How does a binder cover an oily patch that is surrounded by charges? The target, a helix-turn-helix transcriptional regulator from Eubacteriales, poses this problem at a mostly helical site where nonpolar side chains lie among acidic and basic ones.

Target sequence: MIDRILNLMKMRKVNGKQLTEKLELSNSAITDWKKGKAKPSTEAVIKLADYFGVTTDYILLGKEPAVTAEPQLTENEKEILELLHRFDERTQLKFLGRVEAIAMEMADYAAHKTPKSAAN

Starting minibinder: SREAIIKMLSVIAKMLKPYLVSEELAKSHLKEVKKNPEKYINIFRSYGFSEFEAKLGLDLYLFAIELFKDQFRKERKAKNN

Backbone model:
Amino acid sequence: MIDRILNLMKMRKVNGKQLTEKLELSNSAITDWKKGKAKPSTEAVIKLADYFGVTTDYILLGKEPAVTAEPQLTENEKEILELLHRFDERTQLKFLGRVEAIAMEMADYAAHKTPKSAAN
Amino acid sequence: SREAIIKMLSVIAKMLKPYLVSEELAKSHLKEVKKNPEKYINIFRSYGFSEFEAKLGLDLYLFAIELFKDQFRKERKAKNN
């Protein structure tokens, strides 16, 4: 929570004094949150969200603004799913079985050809 | 690796998309790919695959085209009922 608040302050070039004055918070509020002595109150979270133009869920939980409830897919994953949806279910199983075999061959090739020092 | 297979699949999806229209187009494309394997190996190579991996990518691409060709044929037969 506090790390997101600090990052928003940095991005908007707002210091702790400016923020606490504008939102009518104690002068030590930011410091107390950083040290874990207190958590921002519900009122403070609402004021912070409104001031920075983000949701309270972003401040509280780290949910991305305008993020759907669905997991996000990479561009590659979206393209692959589009292809798979063109197959019927039986054909998908055939294709994925071949993909698994290909992936195993690629992994075996990498183990013999490429040094493992470049792991991850 | 997992990243490599995902990348290979995305390349296949991009290349195959224009040909997912009919049995005739899938058959024609299959013939063209079989006639010109180096062209498609070089496409995989341009994405950073080794020659070995690019040949596997071509094999998987040919298999995908065959599956679509067969699926279009089955769909046509089902419509005749």
């Amino acid at each position: 929570m506090i790390d997101r608040i600090l990052n928003l302050m940095k991005m908007r070039k707002v210091n702790g004094k400016q923020l606490t004055e504008k939102l009518e918070l104690s002068n030590s509020a930011i410091t107390d949150w950083k040290k874990g002595k207190a958590k921002p109150s519900t009122e403070a979270v609402i004021k912070l969200a409104d001031y920075f133009g983000v949701t309270t869920d972003y401040i509280l939980l780290g949910k991305e603004p305008a993020v759907t409830a669905e997991p996000q897919l990479t561009e590659n994953e979206k393209e692959i799913l589009e292809l798979l949806h063109r197959f019927d279910e039986r054909t998908q199983l055939k294709f994925l079985g071949r993909v698994e075999a290909i992936a195993m061959e690629m992994a075996d090739y990498a183990a013999h050809k490429t040094p493992k020092s470049a792991a991850n | 690796s997992r990243e490599a297979i995902i990348k290979m699949l995305s390349v296949i999806a991009k290349m195959l998309k224009p040909y997912l229209v009919s049995e005739e187009l899938a058959k024609s494309h299959l013939k063209e790919v079989k006639k010109n394997p180096e062209k498609y190996i070089n496409i995989f190579r341009s994405y950073g695959f080794s020659e070995f991996e690019a040949k596997l990518g071509l094999d998987l691409y040919l298999f995908a085209i065959e599956l679509f060709k067969d699926q279009f044929r089955k769909e046509r037969k089902a419509k005749n009922n």

All structures and effects on binding described here are computed, not measured. Each mutant is made from, and compared with, the template, meaning the best design so far. Residues belong to the binder unless marked as the target's.

What does D59R/E75D do to the starting design?

Prediction: The pair is neutral, and the template stays. On helix 4, Asp59 only grazes target Arg98, whereas Arg59 forms a salt bridge with target Glu105. Position 75 has no stable partner in either form. An exposed ion pair may barely repay the cost of shedding water.

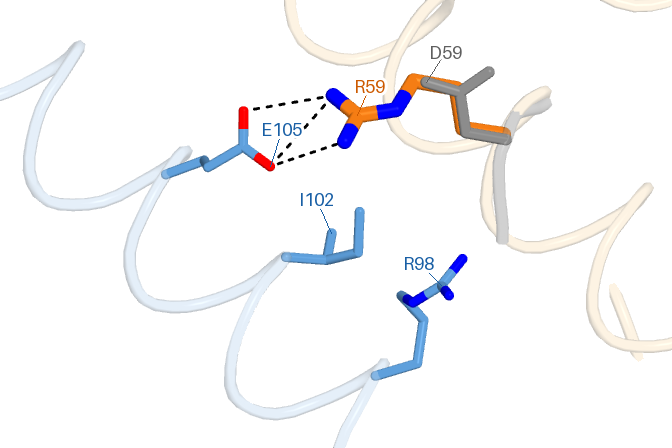
D59R beside target Arg98, Ile102 and Glu105, with the old side chain gray, the new one orange and target residues blue. The close-ups each come from a single predicted structure, whose polar contacts are dashed; the text follows the consensus of the predictions, so the two can differ.

How does A13L/L60P/F68L fare?

Prediction: It is expected to be strongly deleterious, with no reliable binding geometry. In the template, Leu60 nestles against target Phe95, Arg98, Val99 and Ile102, while Ala13 and Phe68 meet target Leu83. Proline probably disrupts helix 4, though the other changes may contribute.

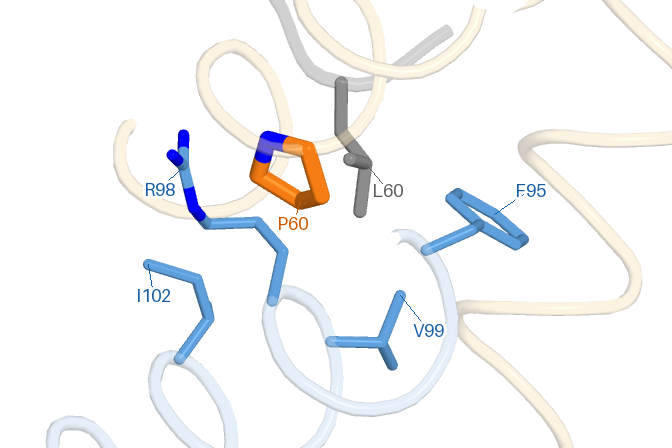
L60P with target Phe95, Arg98, Val99 and Ile102.

What follows from A4I/I12M/Q71N?

Prediction: Modelled binding is reduced. On helix 1, Ile4 and Met12 gain packing against target Met106 and Phe95, respectively. However, Gln71 hydrogen-bonds to target Thr91 and the backbone of target Arg86 and Asp88, and the shorter Asn71 keeps only the bond to target Arg86. That loss may outweigh the packing.

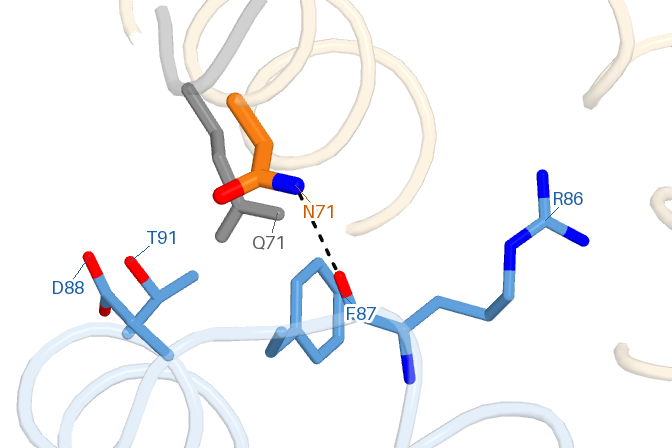
Q71N with target Arg86, Phe87, Asp88 and Thr91.

What is the effect of L9H/L20M/L56E?

Prediction: Computed binding is greatly reduced, and no dependable complex emerges. Leu9 normally contacts target Ile80, Phe95 and Val99; Leu20, target Arg86; and Leu56, target Ile102, Glu105 and Met106. Burying polar groups at 9 and 56 is a likely cause.

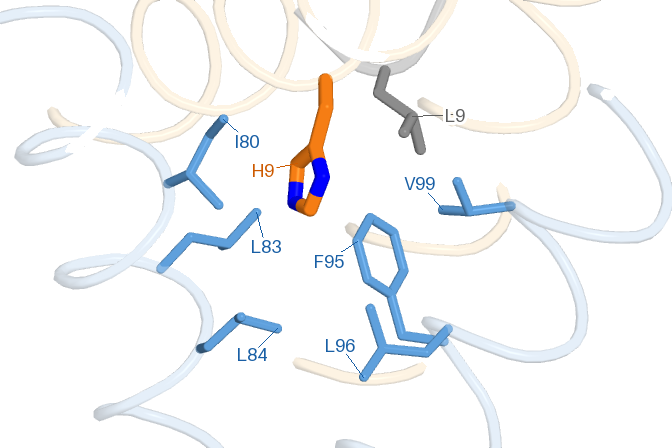
L9H among target Ile80, Leu83, Phe95 and Val99.

How does L20K/K74R compare?

Prediction: Modelled binding is improved, and this mutant becomes the template. Loop residue 20 keeps its backbone hydrogen bond and packing with target Arg86, despite now sharing its charge. Where Lys74 made only glancing contact, Arg74 pairs with target Asp88, hydrogen-bonds to target Thr91 and leans on the like-charged target Arg90, plausibly explaining the gain.

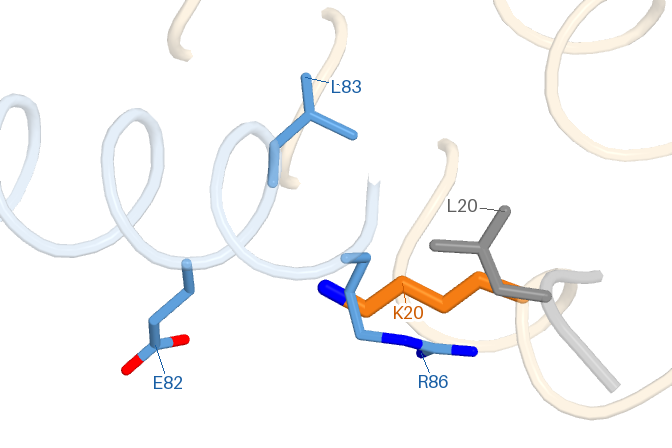
L20K near target Glu82, Leu83 and Arg86.

What happens with M8W/F52L/L60I?

Prediction: The set is predicted to be strongly deleterious. Trp8 reaches target Ile102 as well as Met106, while Leu52 and Ile60 keep their predecessors' partners. Elsewhere, Ile5 loses target Val99 and Phe63 loses target Phe95. Altered shapes may disturb the fit, but the contacts hardly explain so large a drop.

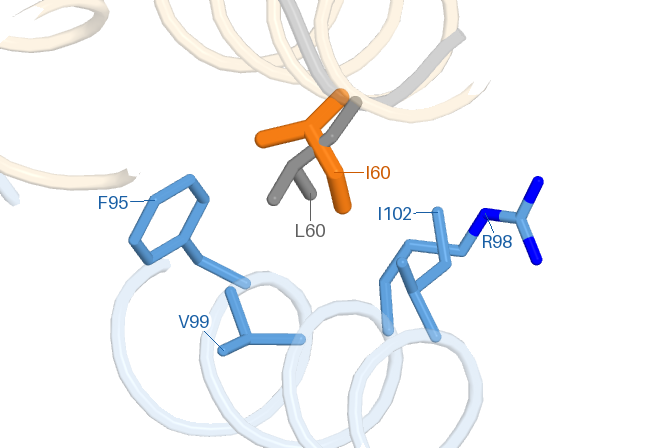
L60I against target Phe95, Arg98, Val99 and Ile102.

What does S10A/K14R/S50D do?

Prediction: It is expected to be beneficial, and all three changes carry forward. Ala10 preserves serine's packing against target Asn76 and Ile80. Arg14 stays against target Glu79 and adds a hydrogen bond to target Asn76. Loop residue 50, previously hardly engaged, now hydrogen-bonds to target Tyr109 and pairs with target Lys113. Either polar margin could supply the gain.

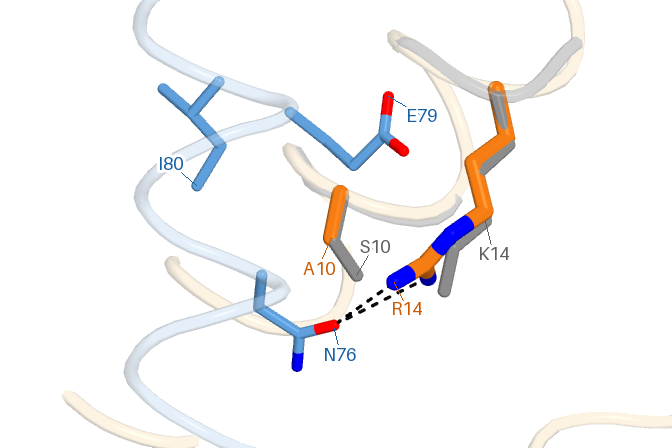
S10A/K14R with target Asn76, Glu79 and Ile80.

And I5M/E75D/K77E?

Prediction: Computed binding is unchanged, so the template stands. Met5 trades isoleucine's contact with target Val99 for target Ile102 and Met106, perhaps an even exchange. Asp75 approaches the like-charged target Asp88, and position 77 remains unengaged.

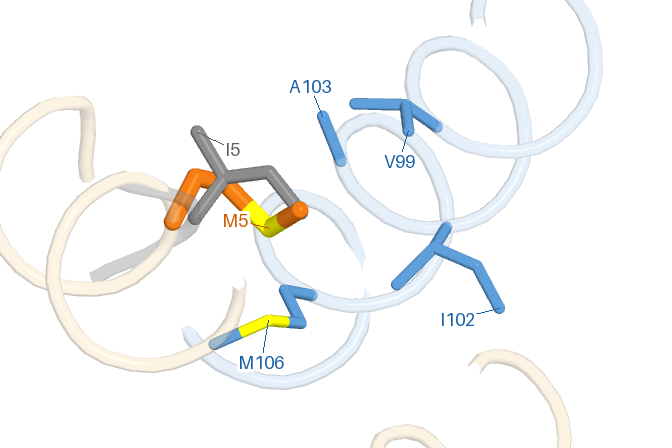
I5M with target Val99, Ile102, Ala103 and Met106.

How does the template respond to M8A/D59R?

Prediction: The mutant is neutral and is not kept. Ala8 largely gives up methionine's contact with target Met106, which Ile5 picks up, and Arg59 again pairs with target Glu105. A long side chain at 8 seems dispensable.

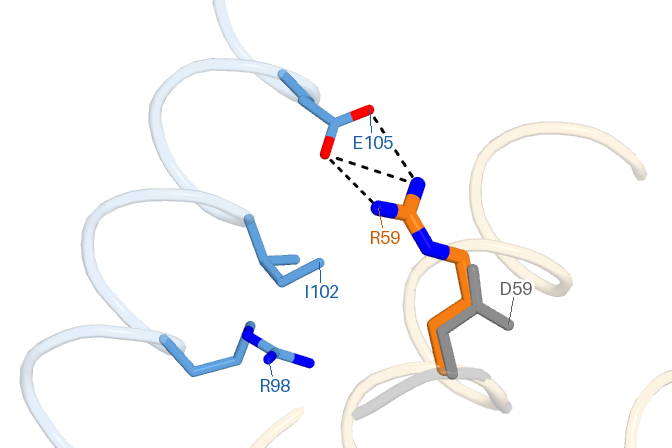
D59R near target Arg98, Ile102 and Glu105.

What comes of L25A/D59R/F72L?

Prediction: Modelled binding is unchanged, as is the template. Position 25, on helix 2, has no lasting target contact, and Leu72 loses only phenylalanine's faint touch on target Arg86. Arg59 bridges to target Glu105, while Leu67 and Phe68 slip off target Phe87 and Leu83, respectively.

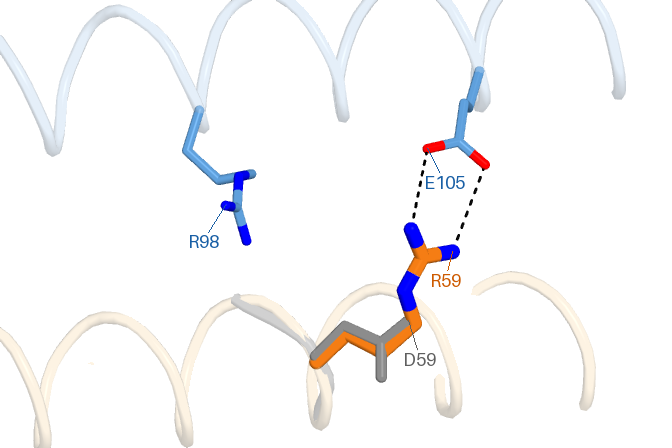
D59R with target Arg98 and Glu105.

What about I5A/R14Q/L67I?

Prediction: Expected binding is sharply reduced. Ala5 gives up isoleucine's packing against target Val99 and Ala103, Gln14 loses the hydrogen bond to target Asn76, and Ile67 keeps target Thr91 and Phe95 but not Phe87 or Lys94. Losses on both helices probably add up.

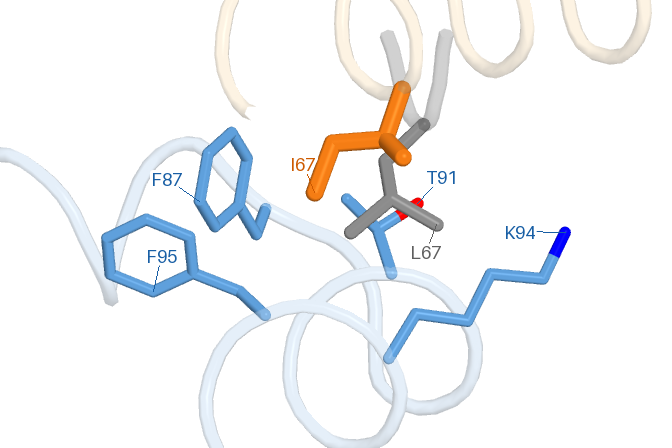
L67I with target Phe87, Thr91, Lys94 and Phe95.

How does I5Y/A13H/F63W perform?

Prediction: The combination is computed to be strongly deleterious. His13 adds hydrogen bonds to target Glu79, where alanine simply packed, but Tyr5 loses target Val99 and Trp63 loses target Lys94. The larger side chains may prevent close seating, although none can be blamed alone.

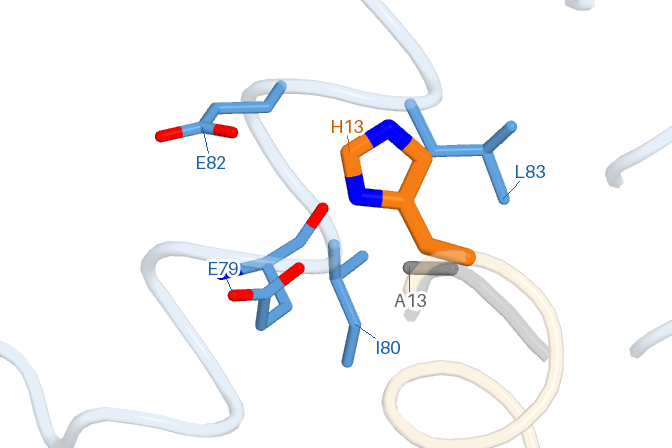
A13H with target Glu79, Ile80, Glu82 and Leu83.

What does D59R/F72L yield?

Prediction: The pair is neutral, leaving the template in place. Arg59 again swaps a marginal contact with target Arg98 for a salt bridge to target Glu105, and position 72 no longer brushes target Arg86.

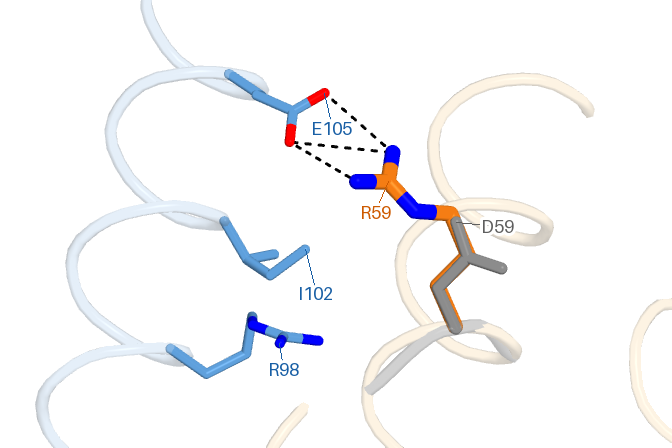
D59R alongside target Arg98, Ile102 and Glu105.

And what of D59R/F68M/F72L?

Prediction: Computed binding is improved, making this the template. Only F68M distinguishes it from the previous mutant, so methionine earns the credit in this background. Met68 keeps phenylalanine's contacts with target Arg86 and Phe87 but drops target Leu83. Arg59 pairs with target Glu105, and Leu72 grazes target Arg86, which gains a salt bridge from binder Glu75. Methionine's flexibility may help that bridge form.

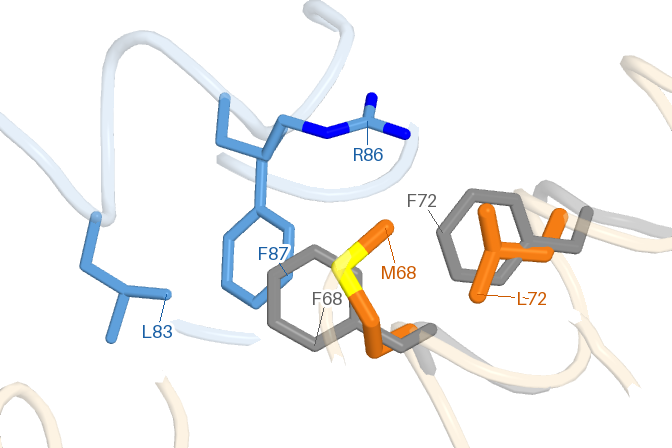
F68M/F72L with target Leu83, Arg86 and Phe87.

What results from K7H/A10E/F52W?

Prediction: These changes are expected to be deleterious. His7 loses a faint contact with target Asn76, while Glu10 hydrogen-bonds to that residue but abandons target Ile80. Trp52 extends from target Tyr109 onto target Glu105 and Met106. Farther away, Gln71 loses its bond to target Arg86. The losses may outweigh the additions.

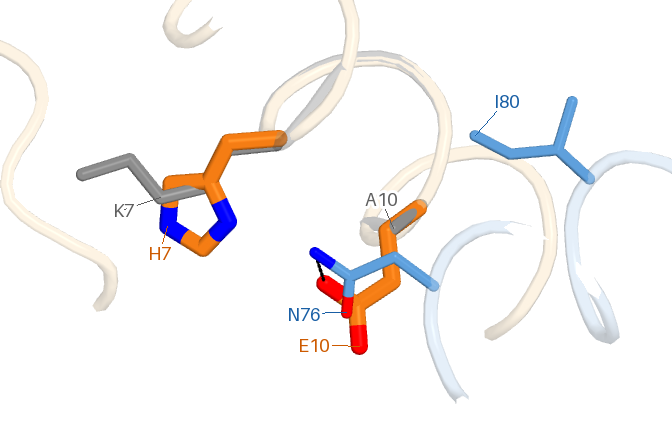
A10E/K7H near target Asn76 and Ile80, with the old binder overlaid on the new pose.

Where does K20L/A26V leave the design?

Prediction: Modelled binding is unchanged, and the template stays. Leu20 holds target Arg86 through the same backbone bond and packing as lysine, and position 26, on helix 2, makes no stable contact. This suggests that K74R drove the earlier gain from L20K/K74R.

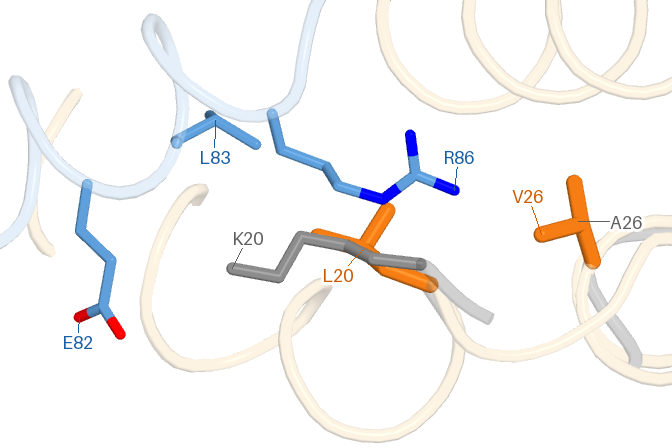
K20L/A26V with target Glu82, Leu83 and Arg86.

How does F63S/M68F/Q71R turn out?

Prediction: Expected binding is greatly reduced. Ser63 replaces packing against target Lys94 and Arg98 with a hydrogen bond to the latter. Of glutamine's network, Arg71 retains only the bond to the backbone of target Arg86. Phe68 keeps methionine's partners, but Glu75 loses its salt bridge. All three changes may contribute.

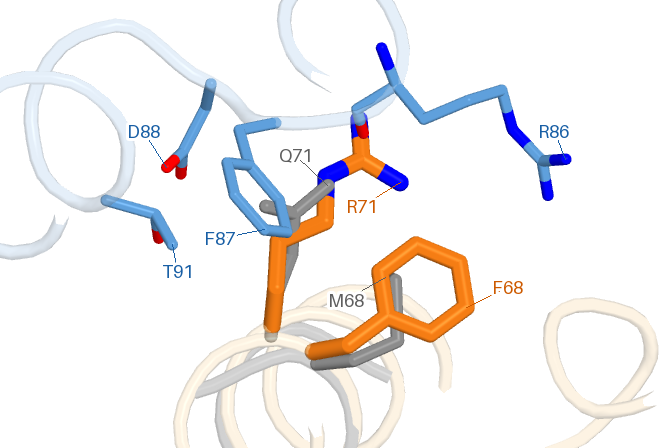
Q71R/M68F with target Arg86, Phe87, Asp88 and Thr91.

What is expected of M8T/F63H?

Prediction: It is neutral and is not carried forward. Thr8 still touches target Met106, and His63 keeps target Arg98 while losing target Lys94. Both positions appear to tolerate some polarity.

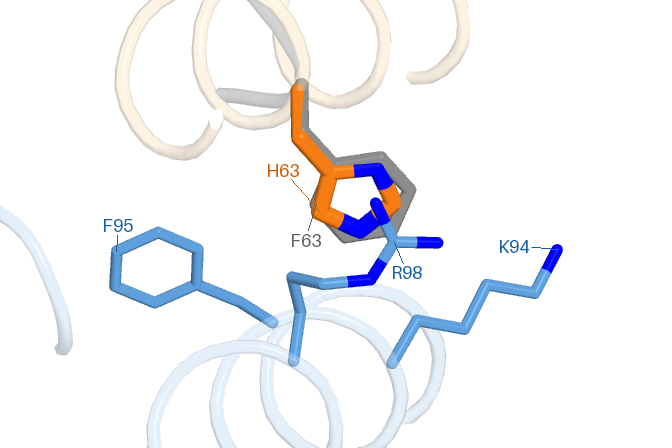
F63H with target Lys94, Phe95 and Arg98.

What effect does A64L/L67Y have?

Prediction: The pair is predicted to be strongly deleterious. Leu64 reaches beyond target Phe95 to target Leu83 and Phe87, and Tyr67 leaves target Thr91 and hydrogen-bonds to target Arg98. Meanwhile, Met68 and Glu75 lose target Arg86. Extra bulk in the core may displace helix 4.

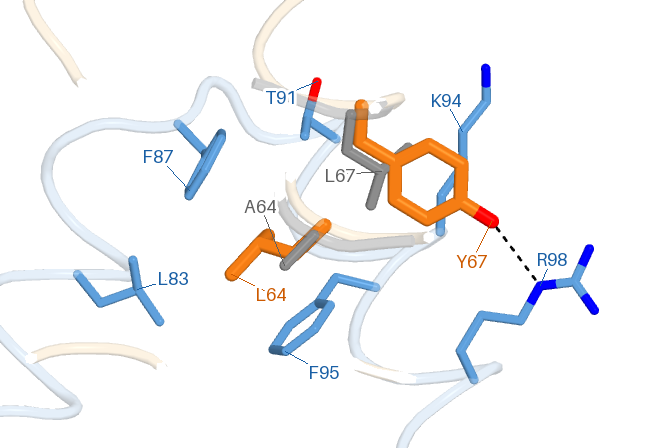
L67Y/A64L with target Leu83, Phe87, Thr91, Phe95 and Arg98.

The best design overall carries S10A/K14R/L20K/S50D/D59R/F68M/F72L/K74R, and its predicted binding is greatly improved over the start.

Final sequence: SREAIIKMLAVIARMLKPYKVSEELAKSHLKEVKKNPEKYINIFRSYGFDEFEAKLGLRLYLFAIELMKDQLRRERKAKNN

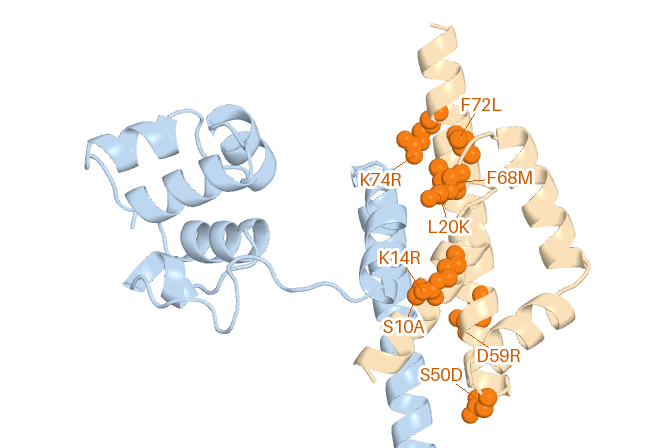
The final complex, with the target pale blue, the binder pale orange and side chains that differ from the start as orange spheres.

The predictions favor a closely fitted nonpolar core on helices 1 and 4. Ile5, Leu9, Leu56, Leu60 and Leu67 cover the patch around target Ile80, Phe95, Val99 and Ile102, with small alanines at 10, 13 and 64 and a flexible methionine at 68.

Around that core, they favor matched polar partners: Gln71 for the target's loop backbone, Arg74 for target Asp88, Arg14 for target Asn76, and Asp50 for target Tyr109 and Lys113. Positions 8 and 20 accept some variety, and the Arg59 salt bridge shows no clear benefit of its own.

The changes to avoid, judging from mutants that each combine several, are proline within helix 4, polar groups replacing core leucines, isoleucine at 60 or 67, bulk at 13 or 64, and replacement of Gln71. In these models, added contacts do not reliably make up for a disturbed fit.